Target, ubiquitin-like-specific protease ESD4 isoform X1 from Lolium perenne (possibly one domain of it): MAMQIFLPLNRGLHWYAAVIIPEERDIQILNSIPSMEPGDELQHTLEGIAAYLRMAEETLKEVSKSHKWPDYDVHLWNRTTIKNLPKQKDQSSCGLFVLLFIQYWTGKKLSKKNYTERCRHL

Starting minibinder, 78 residues: MLRIVIEITETDDRVVFTGYAVEDGEREDPRPHPPAAVVLPRDASDSDRAIALLVTAAVALANGGDPNAIVEVIRRRQ

The predicted pose of the binder on its target:
Amino acid sequence: MAMQIFLPLNRGLHWYAAVIIPEERDIQILNSIPSMEPGDELQHTLEGIAAYLRMAEETLKEVSKSHKWPDYDVHLWNRTTIKNLPKQKDQSSCGLFVLLFIQYWTGKKLSKKNYTERCRHL
Amino acid sequence: MLRIVIEITETDDRVVFTGYAVEDGEREDPRPHPPAAVVLPRDASDSDRAIALLVTAAVALANGGDPNAIVEVIRRRQ
Repeated sequence: MAMQIFLPLNRGLHWYAAVIIPEERDIQILNSIPSMEPGDELQHTLEGIAAYLRMAEETLKEVSKSHKWPDYDVHLWNRTTIKNLPKQKDQSSCGLFVLLFIQYWTGKKLSKKNYTERCRHL
Repeated sequence: MLRIVIEITETDDRVVFTGYAVEDGEREDPRPHPPAAVVLPRDASDSDRAIALLVTAAVALANGGDPNAIVEVIRRRQ
């Protein structure tokens, strides 16, 4: 399995996840409310991360002796919205869904079933 | 002063690096928001783990906004 970097992002009152996948040069969007699209917060966060990765580039190369990243300009990478995710039924469990994505996302599907039926109805 | 706390959690099939930025004098709230996380397979090499650690620090610094922050690493067994 490839490295996955999970970024929790908030737009308004809703948490979602962006997943940076260097092996694919891609940003996956994991959102339990699929009708909500990312706003400027995603771009701004990716720009900041890109800046810090560039600062760390020499150290990353020195420590690892290998380089698995195509580049560090993650703010310019393609973005893919993932469509087949469990949907939350309330307005308050979005943070829990992000934690479940961190635990179970494989890059293509959730490895175990994530049911909101066991989540509290709020 | 901003501190970066990085927790390393190993499970049966994964190594998960999670990172938070915390201000001096503030108690870290363990669950206010989902953390940033870097996930590797359990059998990842030492090189991959070093990359994950540095990337986790970089992501946490980007979210915290202070390039001079002190980084602390905490290993947790689970």

The site was largely hydrophobic. The binder's third strand paired with the target's backbone at Q4 and F6, while its helix lay against target I49, Y52, L60 and W69. Nearby, binder R14 reached the backbone of target Q103 and W105. All structures and binding effects reported here were computed; none were measured.

Step 1 made the edit S47E in the binder's helix, where serine had only grazed target V63 and S64. It was predicted to strengthen binding. The glutamate packed against S64 and hydrogen-bonded to it, probably thanks to its longer reach. This design became the parent sequence.

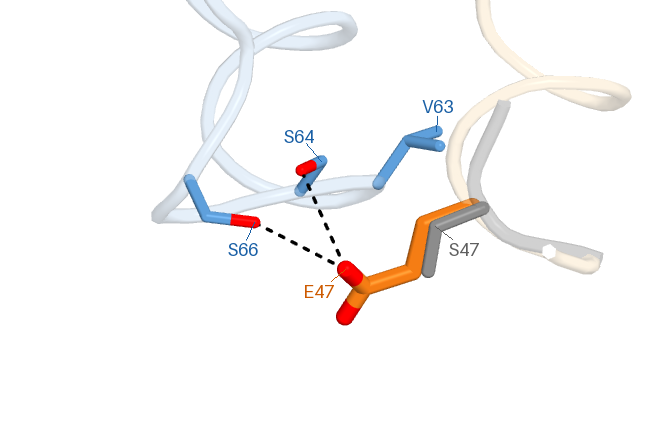
S47E near target V63, S64 and S66, with the old side chain gray, the new one orange and target residues blue. Each close-up shows one of several predicted models, with close polar atoms joined by dashes; the discussion ignores those that don't recur across predictions.

In step 2, A62G removed a helix methyl group that rested on target I49 and Y52. Predicted binding was about the same, and the edit was not kept. Glycine made only glancing contact, but binder A58 gained packing on target L53, perhaps compensating.

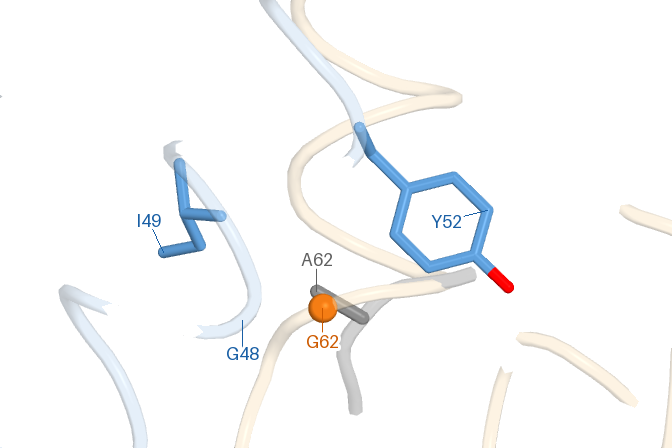
A62G beside target G48, I49 and Y52.

Step 3 combined L2I, at a position without steady target contact, with A37K, where alanine paired with the target's F6 backbone and touched I102. Together they were predicted to destabilize the complex. The lysine hydrogen-bonded to the I102 backbone, but the binder shifted and its R14 lost the bond to target Q103.

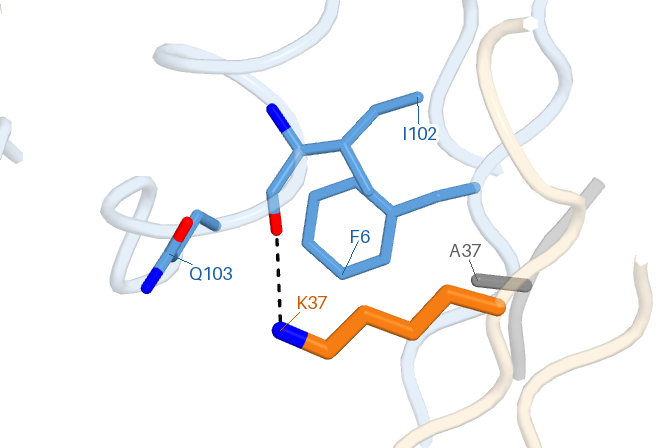
A37K with target F6, I102 and Q103.

Step 4, P34M, replaced a loop proline lying on target P8, V98 and L99. Predicted stability hardly moved, so the parent sequence stayed. Methionine also reached target W15 and G95, though its flexibility may have offset the wider contact.

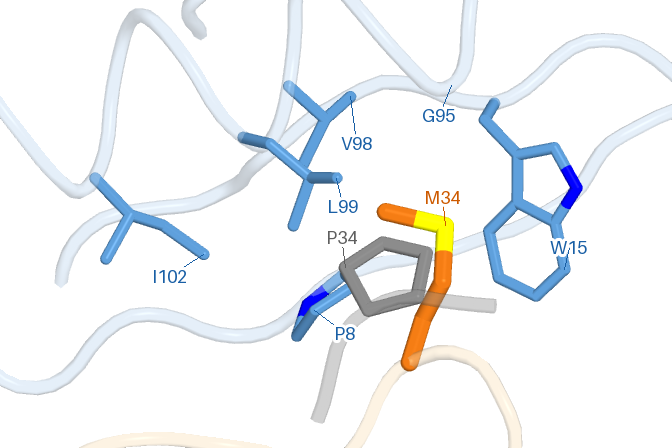
P34M among target P8, W15, G95, V98 and L99.

Step 5 tested A37K alone, again replacing the alanine beside target F6 and I102. This was predicted to weaken binding, so L2I was not needed for a loss. Lysine again bonded to the I102 backbone while binder R14 lost Q103, suggesting that the two positive side chains competed for neighbouring carbonyls.

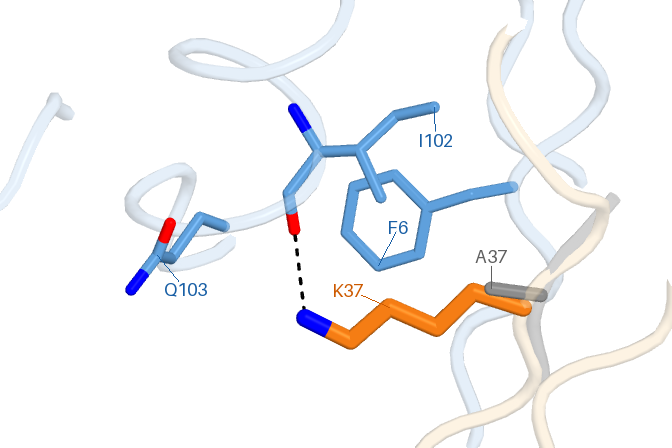
A37K beside target F6, I102 and Q103.

Step 6 paired R14N with E47I, replacing the binder's hydrogen-bond partners for target Q103 and S64. The pair was predicted to destabilize the complex. Asparagine scarcely reached the target, isoleucine packed on target V63 and S64 without bonding, and the binder moved. Either lost bond could have contributed.

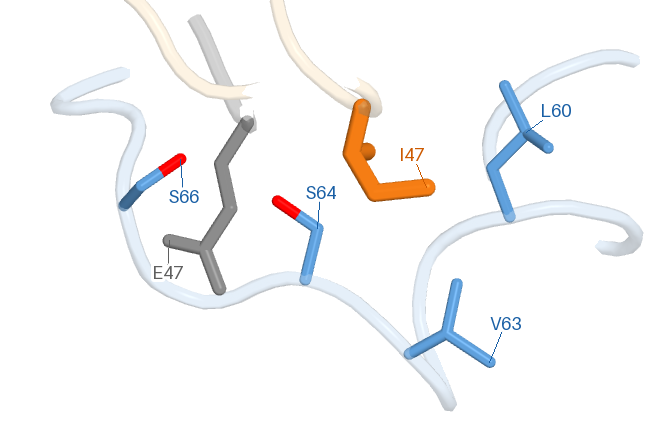
E47I near target L60, V63, S64 and S66.

In step 7, L61A shortened a helix residue packed against target Y52. The edit was neutral in the prediction and was set aside. Alanine still touched the ring, so leucine's extra bulk apparently added little.

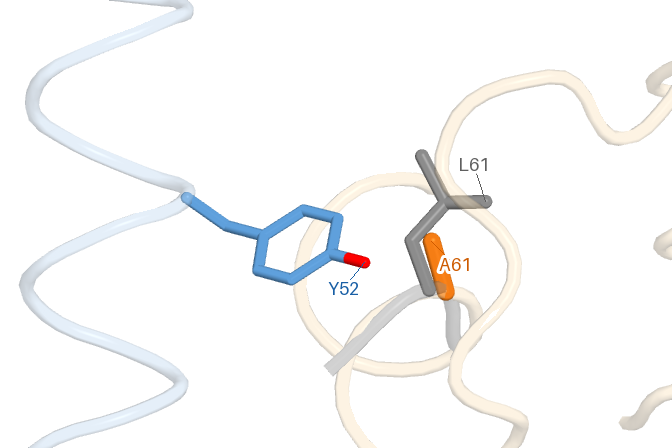
L61A next to target Y52.

Step 8 brought H33L, at a loop residue touching target W15, and V39Q, at a strand residue paired with target Q4 and packed on F6. Binding was predicted to weaken greatly. Those contacts survived and glutamine bonded to the target's I102 backbone, but binder R14 and E47 lost their hydrogen bonds. As with K37, a new donor may have displaced R14, although H33L was not ruled out.

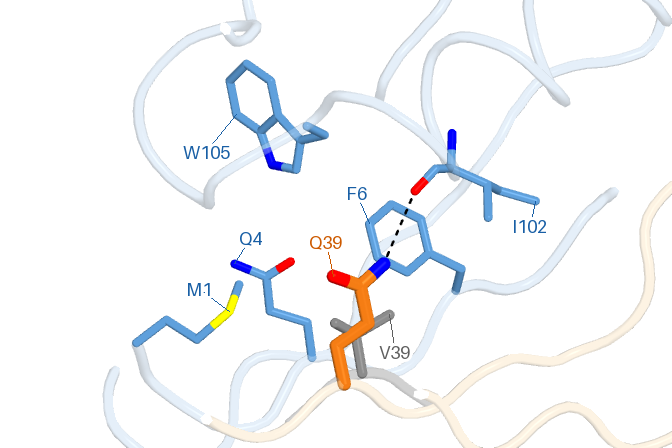
V39Q with target Q4, F6, I102 and W105.

Step 9 was R14K, at the strand arginine bonded to the target's Q103 backbone. Predicted binding held about level, and arginine was retained. Lysine bonded to the backbone of target Q103 and W105 and packed on M1, suggesting that either long, positive donor could serve.

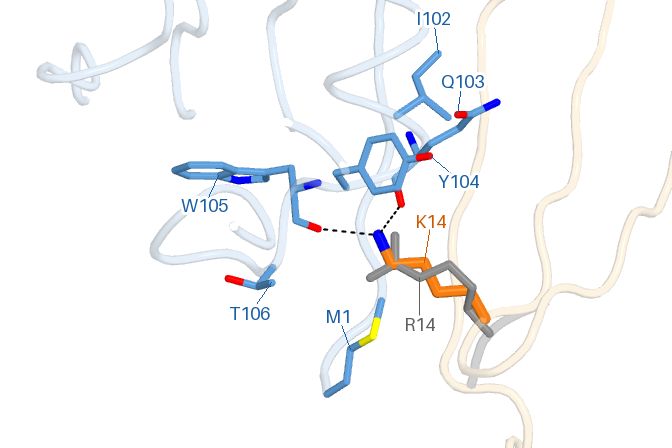
R14K near target M1, Q103 and W105.

Step 10, A37G, removed the methyl group touching target I102. It was predicted to destabilize the complex. Backbone pairing with target F6 persisted, but the I102 contact disappeared. That loss, with glycine's poor fit in strands, probably explained the result.

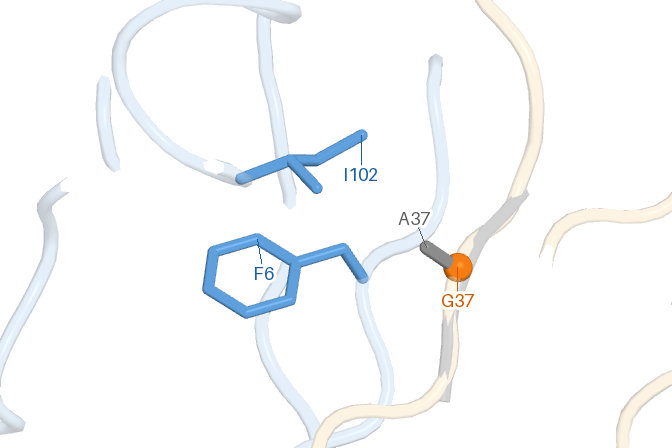
A37G beside target F6 and I102.

Step 11 joined D13E, in a loop that brushed target M1, with A58R, at a helix alanine against target Y52. The prediction was weaker binding. E13 had no steady contact and R58 stayed on Y52, while binder L54 lost target T59 and L60, and E47 lost its S64 bond. The bulky arginine may have nudged the helix, but it was not tested alone.

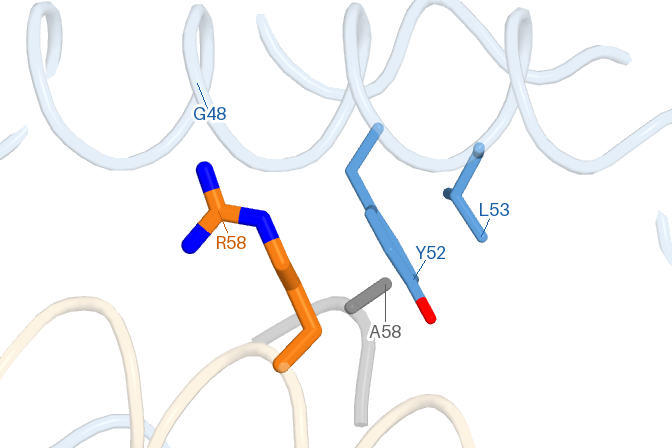
A58R with target G48, Y52 and L53.

In step 12, A36L changed a residue skimming target F6 and P8, and P41D changed one packed on target M1. Predicted stability was essentially unchanged, and neither edit was kept. Leucine remained at the margin and aspartate still touched M1, so the interface seemed to gain little.

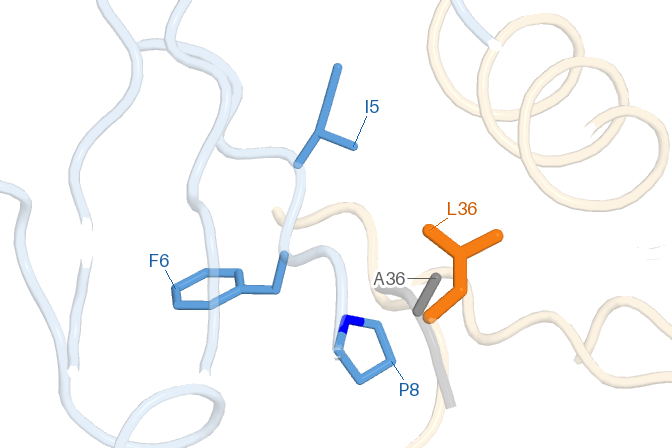
A36L near target I5, F6 and P8.

Step 13 combined A37L, beside target F6 and I102, with I51T, at a helix residue touching target L60, S64 and H67. The pair left predicted binding much as it was and was not adopted. Leucine preserved alanine's contacts, while the smaller threonine packed only on target M3. A gain from one edit could have masked a loss from the other.

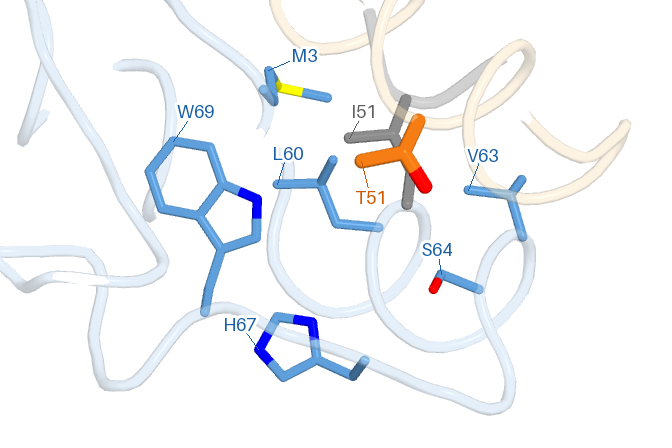
I51T among target M3, L60, S64 and H67.

Step 14 introduced R14Y and A62V, replacing the arginine bonded to target Q103 and the alanine on target I49 and Y52. They were predicted to destabilize the complex. Tyrosine turned to target E117 and R118 and bonded to N114, while valine touched target T45 instead. Binder D13 also came close to E117, so repulsion may have added to the cost of the lost contacts.

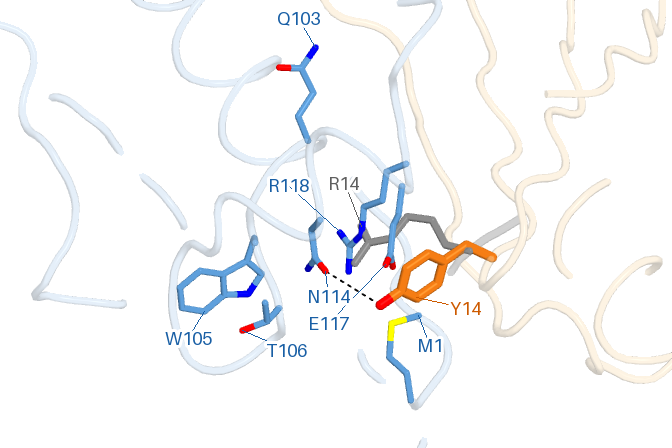
R14Y with target M1, Q103, N114, E117 and R118.

Step 15 made two helix edits: A57R, at a position with no steady target contact, and L61R, on target Y52. This pair was predicted to stabilize the complex and entered the parent sequence. R57 still made no steady contact and R61 stayed on Y52. Elsewhere, binder R14 gained packing on target Q103 and Y104, and V55 on L53, though E47 lost its S64 bond. Arginine can lie favorably across an aromatic ring, but the contacts did not show which edit helped.

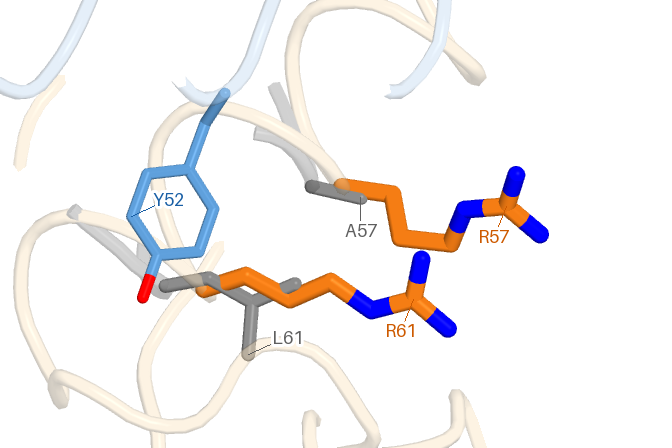
L61R and A57R with target Y52.

Step 16 coupled H33V, against target W15, with V39W, on target Q4 and F6. A large destabilization was predicted. Valine kept W15, and tryptophan added a bond to Q4 and packing on target T106. Binder R14, however, lost its packing on target Q103 and Y104 and its bond to W105, possibly crowded out by the large ring. H33V may also have contributed.

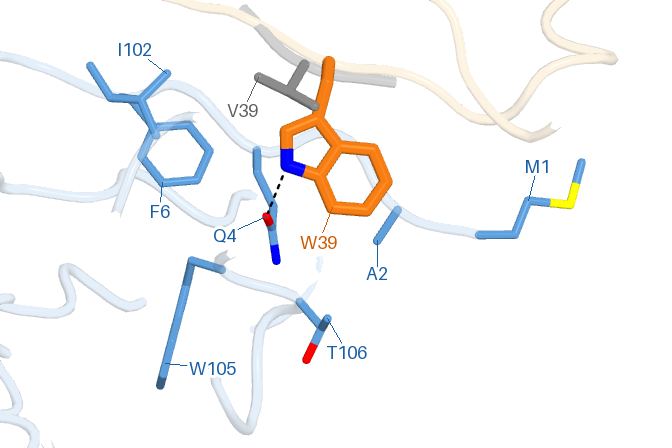
V39W near target Q4, F6, W105 and T106.

Step 17, R14M, replaced an arginine that now bonded to the backbone of target I102, Q103 and W105 and packed on M1, Q103 and Y104. This single edit was predicted to weaken binding sharply. Methionine merely brushed M1. It has length but no charge or side-chain donor, which pointed to those backbone bonds as the likely value of arginine and lysine.

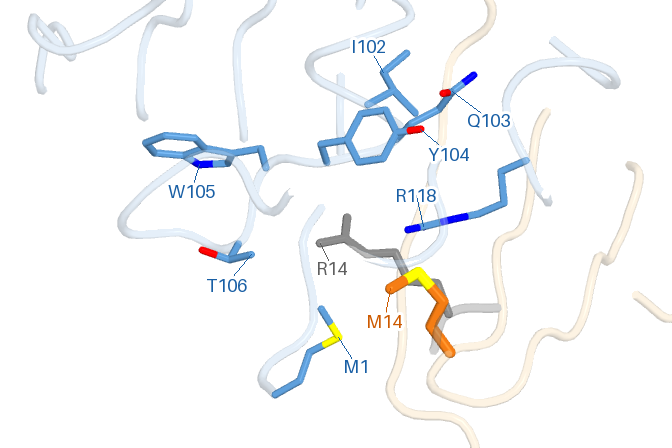
R14M with target M1, I102, Q103, Y104 and W105.

Step 18 combined A37L, at the alanine on target F6 and I102, with I51L, at the isoleucine touching target M3, S64 and H67. Binding was predicted to strengthen, and both edits joined the parent sequence. L37 added target P8, L51 spread across M3, L60, V63 and S64, and binder E47 regained its S64 bond. Fuller hydrophobic packing was the likely reason. The contrast with step 13 suggested that leucine suited position 51 better than threonine, although the parent sequences differed.

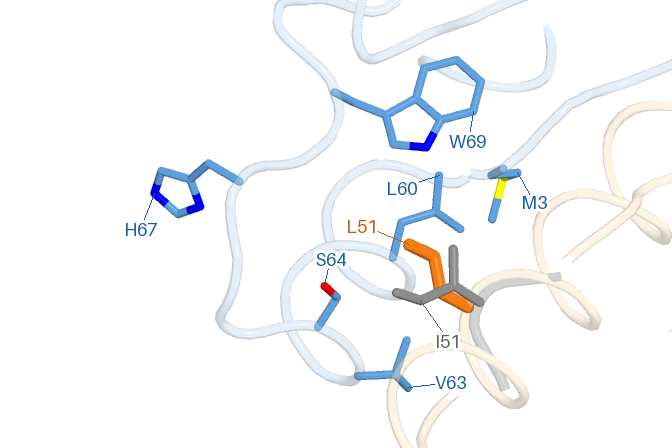
I51L among target M3, L60, V63 and S64.

Step 19, V59I, enlarged a helix residue resting on target I49. It made little difference to predicted binding and was not kept. Isoleucine reached target I5 as binder V55 lost it, apparently trading one contact for another.

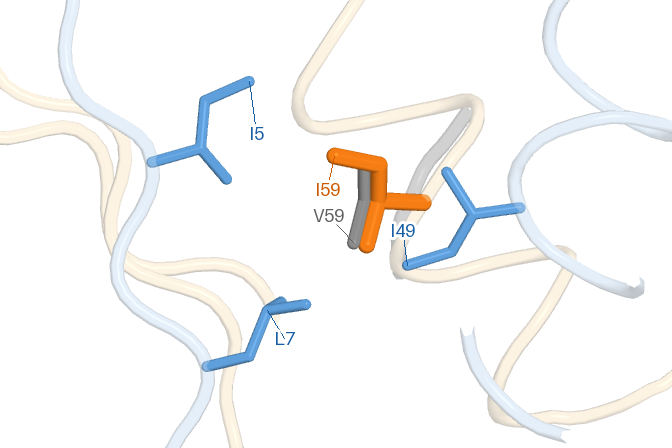
V59I with target I5, L7 and I49.

The best design came from step 18 and carried A37L, S47E, I51L, A57R and L61R. It was predicted to bind far more strongly than the start, with a confidently modelled interface.

Final sequence: MLRIVIEITETDDRVVFTGYAVEDGEREDPRPHPPALVVLPRDASDEDRALALLVTRAVARANGGDPNAIVEVIRRRQ

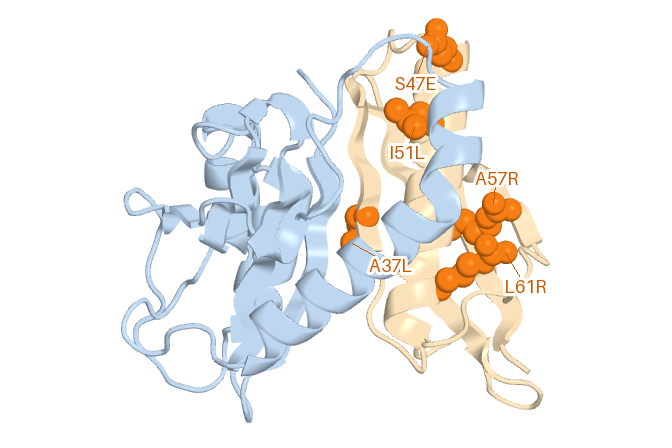
The final complex, with the target pale blue, the binder pale orange and side chains that differ from the start as orange spheres.

Against this target, the predictions favored a binder strand paired with target Q4 and F6, with alanine or leucine at position 37 to cover target I102. They favored a long, positive donor at binder position 14, arginine or lysine, for the target backbone around Q103. Along the binder's helix, hydrophobic L51, L54, V55 and V59 covered the surface running from target M3 and I5 to I49 and V63, while E47 supplied a hydrogen bond to target S64. Position 61, over target Y52, was tolerant, and arginines at 57 and 61 were favored as a pair.

The predictions disfavored methionine at binder position 14 and lysine or glycine at 37. On the weaker evidence of paired edits, they also disfavored asparagine or tyrosine at 14, and glutamine or tryptophan at 39 alongside changes to H33. Added contacts tended to fare poorly when they came at the expense of R14's hold on the target backbone.